# Substitutions at a nanobody interface with a GIY-YIG protein

The target is a bacterial GIY-YIG domain-containing protein.

Target sequence: MKSFYAYIMASKRNGTLYVGSTSDLIKRVWEHKNKVIPGFSARYNVHILVYYEVHETYIEAARREKRFKNWCRQWKLNLIEELNPEWRDLYEEICS

Starting nanobody: EVQLVESGGGLVQAGGSLRLSCVASGIDRRILSMAWYRQPPGNERDWVATISGGVPEYADSVKGRFTVSRDNAKNTLYLQMNSLEPEDTATYYCWDPLKGIWGQGTLVTVSS

In silico complex, binder last:
């Protein structure tokens, strides 16, 4: 069964945030880290995976991404601080 | 390993209320970002409500009638359902998107 993800990237603790969704979280985060995707995340050096969620369908992950994008910054910060208060890069965790 | 167990379902008259619970148990059983889904008879599972980072969100069909909440001390997710309608009849599931796990479901039947 294939999994889908909604995720939040950051440039640093309390830095610039980027919200996305994907069917391949490991590849997508690698692409952000290596700036192979032109645009916002490359311009602002958004390279730390600070939060991710699993969803069973593409549509559910995309809907969640859209809701996160409608959240104010403080709500996203509160979520990160609750679940990942050290702002650890979760990339190595998912690359197991 | 974490298990999710829903309870509180049953038969209720239209206009009535029920409170569902989803208890997380086992190792690493914290509930931080959690959702409720429902599967009406013969239909696919539909999103109902999510609470994450203290922020509740609702599907349009339940806004104003349902309230999602959590009690982190008890590792319990709640869904308060008011002004129930026959269309709310479904099996209700909790979903932990951080761990990718479903509960077993609790049946809610709303009679007219």
């Amino acid at each position: 069964m294939k999994s889908f993800y909604a995720y939040i990237m950051a440039s640093k603790r309390n830095g610039t945030l980027y919200v996305g969704s994907t069917s391949d979280l490991i590849k997508r985060v690698w692409e952000h880290k290596n700036k192979v995707i032109p645009g916002f995340s490359a311009r602002y050096n958004v390279h730390i995976l600070v939060y991710y969620e699993v969803h069973e369908t593409y549509i559910e992950a995309a809907r969640r991404e859209k809701r996160f994008k409608n959240w104010c910054r403080q709500w996203k910060l509160n979520l990160i601080e609750e679940l990942n208060p050290e702002w650890r890069d979760l990339y190595e965790e998912i690359c197991s | 390993e974490v298990q999710l167990v829903e309870s509180g379902g049953g038969l209720v008259q239209a206009g009535g209320s029920l409170r569902l619970s989803c208890v997380a148990s086992g190792i690493d059983r914290r509930i931080l970002s959690m959702a409720w889904y429902r599967q009406p008879p013969g239909n696919e599972r539909d999103w109902v409500a999510t609470i994450s980072g203290g922020v509740p969100e609702y599907a349009d069909s339940v806004k104003g009638r349902f309230t999602v909440s959590r009690d982190n001390a008890k590792n319990t997710l709640y869904l308060q359902m008011n002004s129930l309608e026959p269309e709310d009849t479904a099996t209700y599931y909790c979903w932990d998107p951080l761990k990718g796990i479903w509960g077993q479901g609790t049946l809610v039947t709303v009679s007219s």

All structures and outcomes here are model predictions, not laboratory measurements.

## The CDR loops against target Tyr51, Arg64 and Leu83

The first design makes L98F in CDR3 (numbering runs sequentially along each chain), and predicted affinity falls. Leu98 rests against target Tyr51 and Leu83. Phenylalanine keeps Leu83 but trades Tyr51 for Tyr52 and Leu90, while binder Glu57 loses its hold on target Trp71. The ring may be too bulky to fit without disturbing other contacts. The starting nanobody remains the working design.

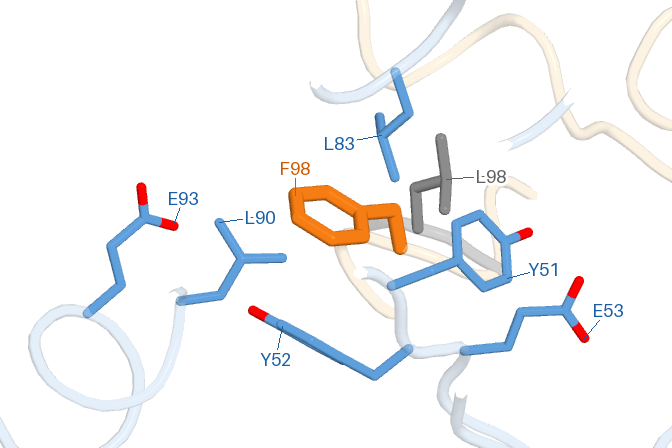
L98F near target Tyr51, Tyr52, Leu83 and Leu90, with the old side chain gray, the new one orange and target residues blue. Here and below, any dashes link polar atoms that lie close in one sampled model; the discussion ignores those that don't recur across predictions.

Pairing S33R in CDR1 with V55W in CDR2 sends computed binding sharply down. Ser33 hydrogen-bonds to target Tyr51, Glu53 and Arg64, and Val55 lies against target Trp71 and Trp75. The variant cannot be placed reliably, so its contacts are unknown, though either larger side chain could crowd its site.

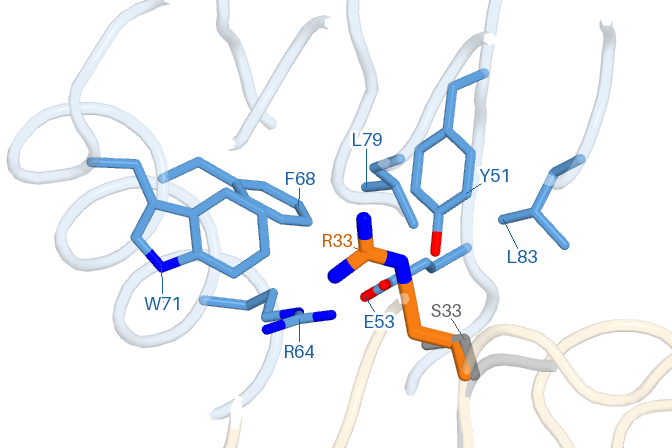
S33R, laid onto the earlier design's pose, among target Tyr51, Glu53 and Arg64.

Combining L32F in CDR1 with L98F is predicted to destabilize the complex. Phe32 touches target Glu82 and Leu83 just as leucine does, while Phe98 again gives up target Tyr51. Since L98F is unfavorable alone, the loss need not come from Phe32.

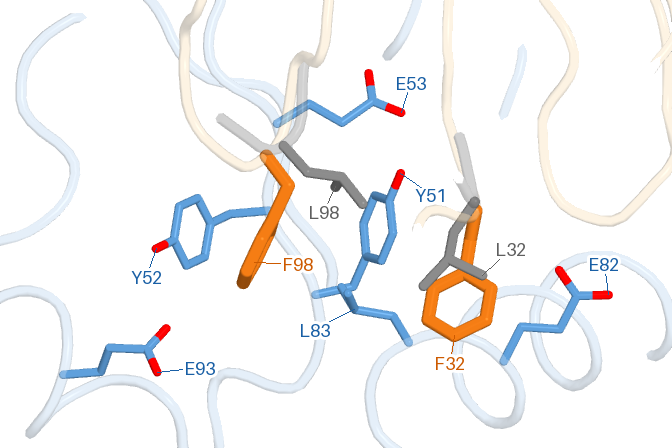
L32F and L98F with target Tyr51, Tyr52, Glu82 and Leu83.

With S33N in CDR1 and E57W in CDR2, predicted affinity decreases greatly. Glu57 forms salt bridges with target Arg64 and Arg67 and a hydrogen bond with Trp71. Tryptophan lacks the charge for those bridges, and asparagine may not fit where serine does. No dependable pose emerges to support either explanation.

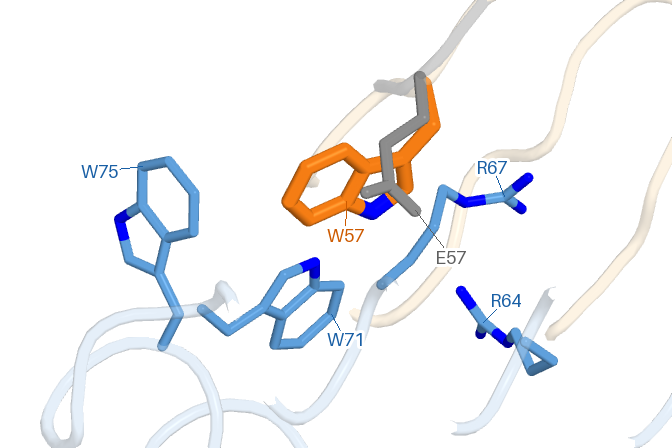
E57W, laid onto the earlier design's pose, beside target Arg64, Arg67, Trp71 and Trp75.

The next design makes L32V in CDR1, and predicted affinity rises. Leu32 touches target Glu82 and Leu83, whereas the shorter valine keeps only Glu82. Binder Ser52 gains contact with target Trp71, although Ser33 loses its bond to target Tyr51. The contacts do not clearly explain the gain; perhaps a compact side chain lets neighboring loops settle. L32V enters the working design.

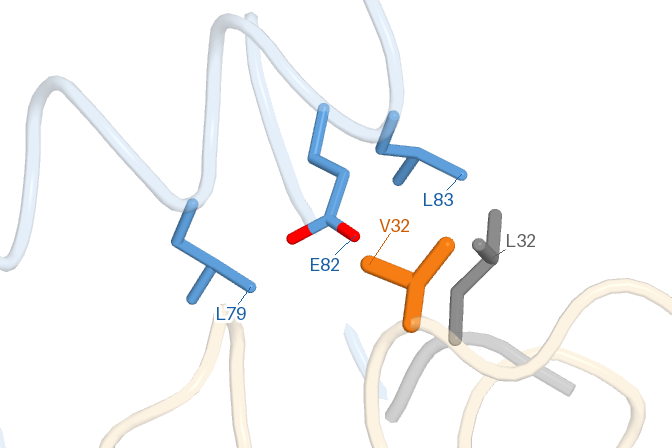
L32V beside target Leu79, Glu82 and Leu83.

## Around the target's Arg63–Arg67 helix and Val54 strand

For I31H in CDR1 with T50E in CDR2, the predicted effect is strongly negative. Ile31 only grazes target Glu82, and histidine finds no lasting partner. Thr50 hardly reaches target Arg64, while glutamate forms salt bridges with Arg63, Arg64 and Arg67. However, binder Ser33 loses its bonds to target Glu53 and Arg64. New charge pairs may not repay the cost of burying a carboxylate and disrupting an existing network.

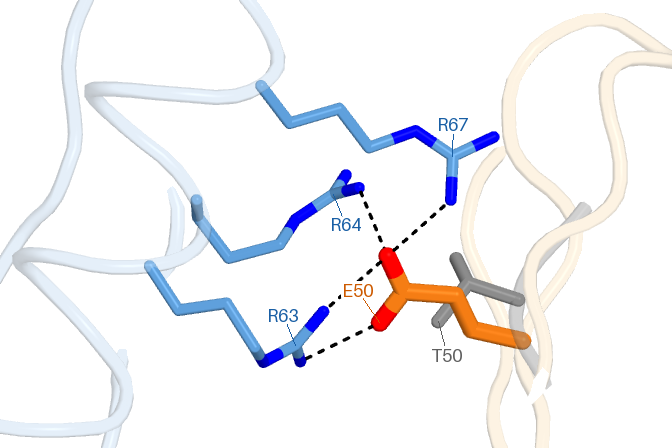
T50E with target Arg63, Arg64 and Arg67.

G53L in CDR2 together with G100Y in CDR3 makes predicted affinity fall steeply. Gly53 has only glancing contact with target Leu79 and Glu82, as does Gly100 with target Val54. The variant's placement is uncertain. Glycine permits tight turns and close approach, which either replacement might prevent.

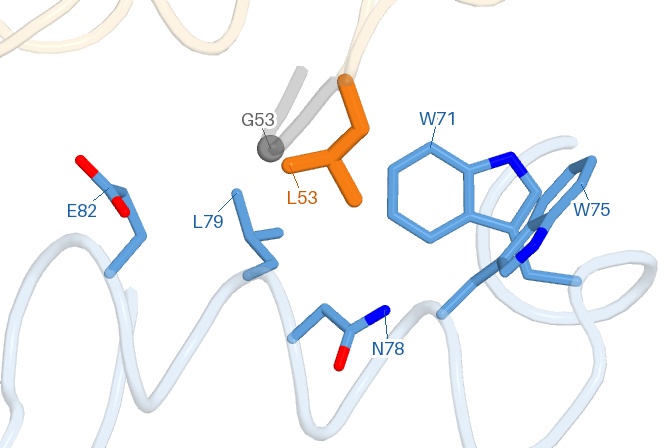
G53L near target Trp75, Asn78, Leu79 and Glu82.

D28T in CDR1 with P97Y in CDR3 leaves computed binding about the same. Neither residue at position 28 steadily engages the target. Tyr97 retains proline's contact with target Glu53 and its backbone hydrogen bond to Val54, and also reaches His55 and Arg64. Binder Ser33 regains target Tyr51 but loses Glu53 and Arg64, so gains and losses may cancel. Neither substitution is kept.

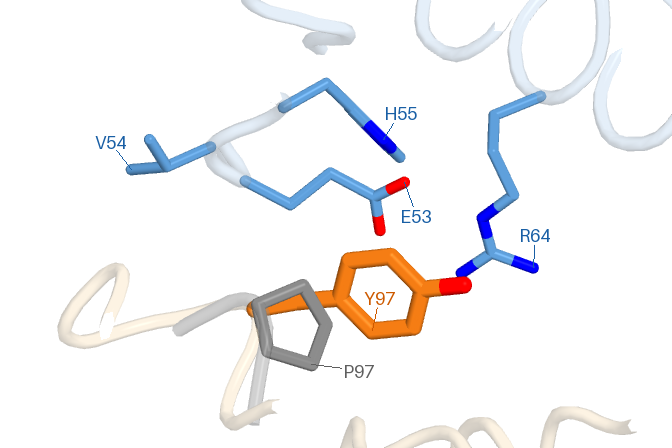
P97Y beside target Glu53, Val54, His55 and Arg64.

P97N and L98I, both in CDR3, are together predicted to stabilize the complex. Their partners are unchanged: Asn97 meets target Glu53 and the Val54 backbone, and Ile98 meets target Tyr51 and Leu83. The gains appear elsewhere, as binder Ser33 recovers its bond to target Tyr51, and binder Tyr37 and Trp95 settle against target Glu60 and Glu56, respectively. This suggests better overall seating, though neither substitution can take sole credit. Both join L32V in the working design.

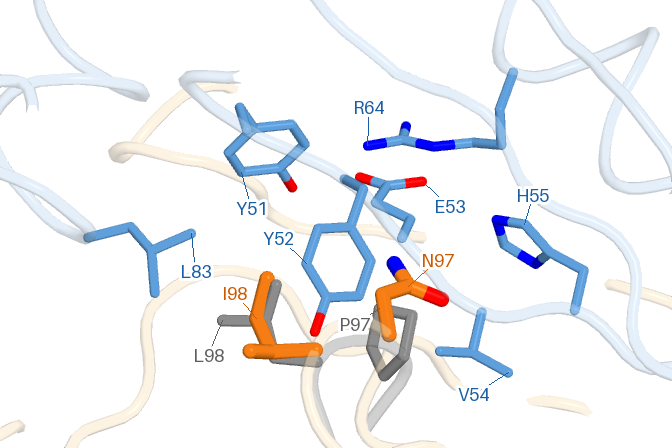
P97N and L98I with target Tyr51, Glu53, Val54 and Leu83.

## The target helix bearing Glu82

When G53R in CDR2 accompanies I98V in CDR3, computed binding goes down. Unlike glycine, Arg53 engages the target extensively, lying along Asn78 and Leu79, bonding to the Asn78 backbone and forming a salt bridge with Glu82. Val98 keeps isoleucine's partners. Yet binder Ser33 loses target Tyr51, Ser52 loses target Leu79, and Trp95 loses target Glu56. These scattered losses may outweigh the local gain.

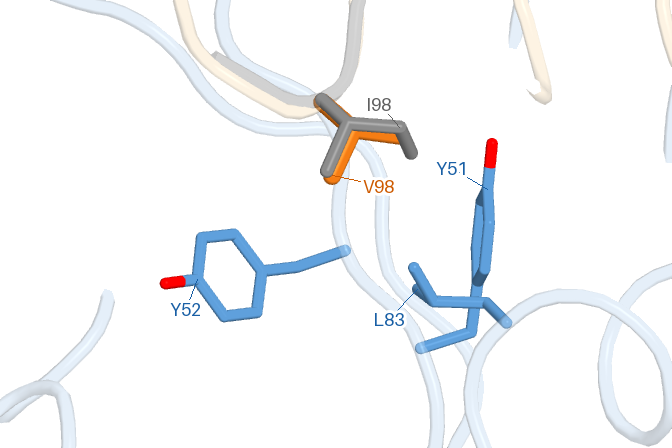
I98V against target Tyr51, Tyr52 and Leu83.

With V32H alone in CDR1, predicted affinity decreases. In the working design, Val32 now touches target Leu83. Histidine keeps that contact and adds a hydrogen bond to target Glu82, but binder Arg30 loses its bond to the Glu82 backbone, and Ser52 parts from target Trp71 and Leu79. As with leucine, a side chain larger than valine seems to hinder its neighbors.

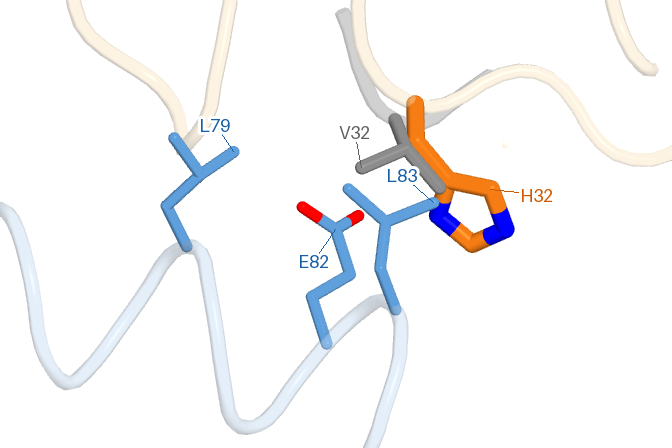
V32H beside target Leu79, Glu82 and Leu83.

## The polar surface around target Glu53, Glu56 and Arg64

S33D in CDR1 has a large negative predicted effect. Aspartate forms a salt bridge with target Arg64 and touches Trp71, but forfeits serine's hydrogen bonds to Tyr51 and Glu53. A hydroxyl can both donate and accept hydrogen bonds, which suits a site of mixed charge. A carboxylate only accepts, and probably repels target Glu53.

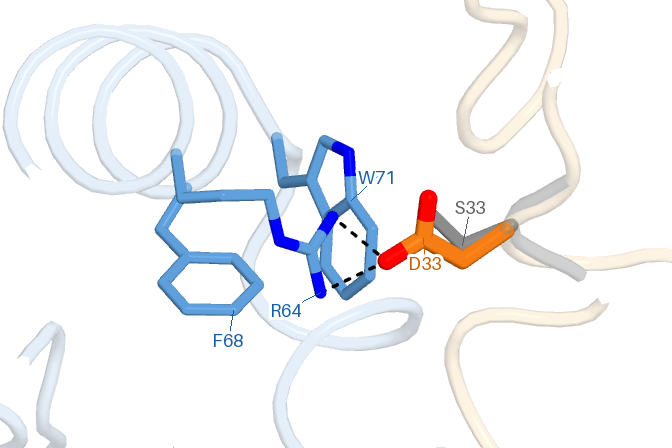
S33D near target Arg64, Phe68 and Trp71, with the old binder laid onto the new pose.

Another design couples S33D with S52L in CDR2, and predicted affinity falls far below that of the working design. Asp33 pairs with target Arg64 and Arg67. Leu52 lies against target Trp71 and Trp75, giving up serine's bond to Arg64 and contact with Leu79. The binder shifts, and its Tyr37 loses target Glu60. Added hydrophobic contact apparently cannot make up for the lost polar network.

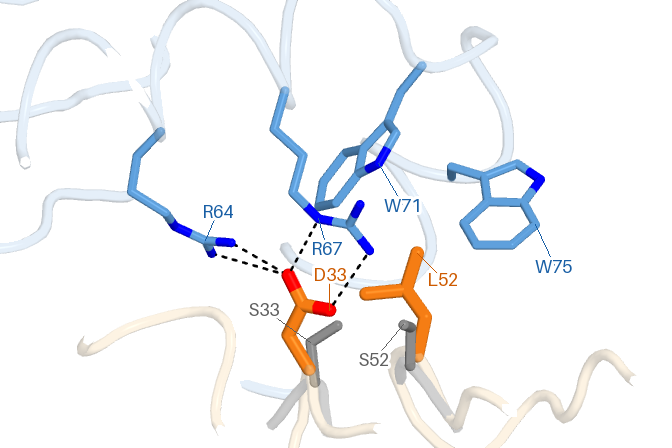
S33D and S52L with target Arg64, Arg67, Trp71 and Trp75, the old binder laid onto the new pose.

S33L on its own is predicted to destabilize the complex severely. Leucine touches target Glu53 but makes none of serine's hydrogen bonds, probably leaving polar groups buried without partners. A new salt bridge between binder Arg30 and target Glu82 does not compensate.

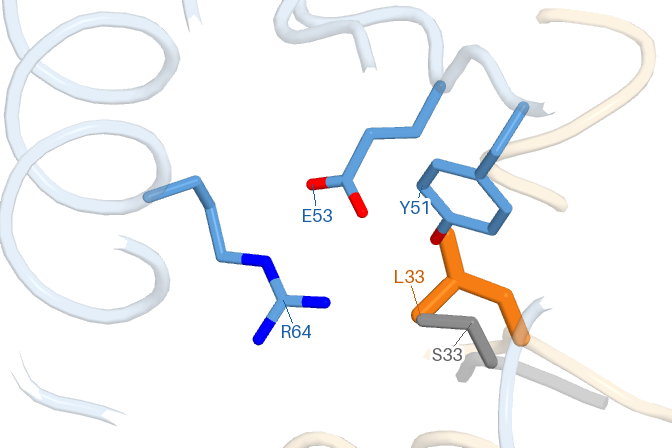
S33L among target Tyr51, Glu53 and Arg64.

In CDR3, W95E brings computed binding down. Trp95 hydrogen-bonds to the backbone of target Val54 and covers Val54 and Glu56, whereas glutamate merely brushes Val54. Binder Arg45 gains a salt bridge with target Glu56, but losing the broad ring and its hydrogen-bond donor likely costs more.

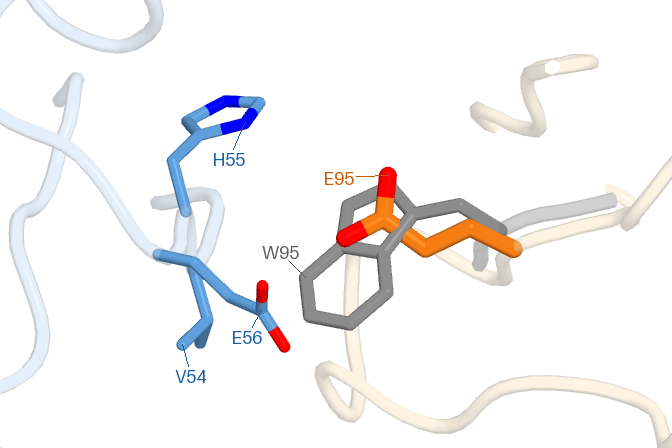
W95E beside target Val54, His55 and Glu56.

With S33G in CDR1 and T50F in CDR2, predicted affinity decreases sharply. Gly33 holds no steady contact, while Phe50 reaches further than threonine to press against target Glu53 and Arg64. Binder Tyr37 and Ser52 also lose packing. A nonpolar ring seems a poor replacement for hydrogen bonds to these charged residues, although the substitutions' effects cannot be separated.

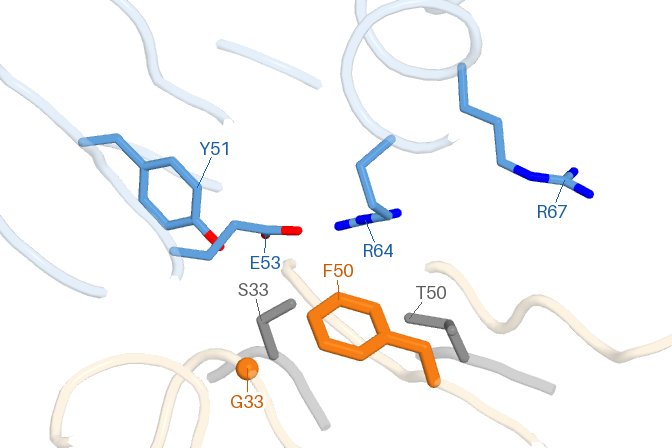
S33G and T50F with target Tyr51, Glu53, Arg64 and Arg67.

## The whole interface

The best design overall carries L32V, P97N and L98I. Its predicted affinity is far higher than that of the starting nanobody, and its interface is modelled with confidence.

Final nanobody: EVQLVESGGGLVQAGGSLRLSCVASGIDRRIVSMAWYRQPPGNERDWVATISGGVPEYADSVKGRFTVSRDNAKNTLYLQMNSLEPEDTATYYCWDNIKGIWGQGTLVTVSS

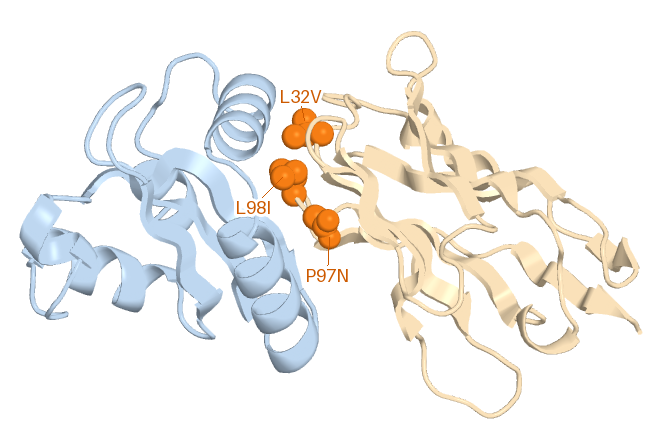
The final complex, with the target pale blue, the binder pale orange and the side chains that differ from the start as orange spheres.

The predictions favor a small hydroxyl at binder position 33, where serine links target Tyr51, Glu53 and Arg64. Near target Leu83 they favor moderately sized, branched hydrophobic side chains: Val32, and Ile98 as tested alongside Asn97. Along the target strand, they favor Trp95 and a position 97 that preserves the backbone bond to Val54.

Other binder residues carry the modelled interface without having been tested singly. Ser52 bonds to target Arg64, hydrophobic Val55 meets target Trp71 and Trp75, and acidic Glu57 pairs with target Arg67. Arg30 and Arg70 hold target Glu82, while the framework aromatics Tyr37, Trp47 and Trp102 meet target Glu60, Arg63 and Glu56, respectively.

The predictions disfavor replacing binder Ser33, placing rings at 32 or 98, and putting an acid at 95. Less certainly, because the evidence comes from paired substitutions, they disfavor enlarging Thr50 or Gly53. Above all, they argue against adding a salt bridge or extra bulk at the expense of hydrogen bonds already in place.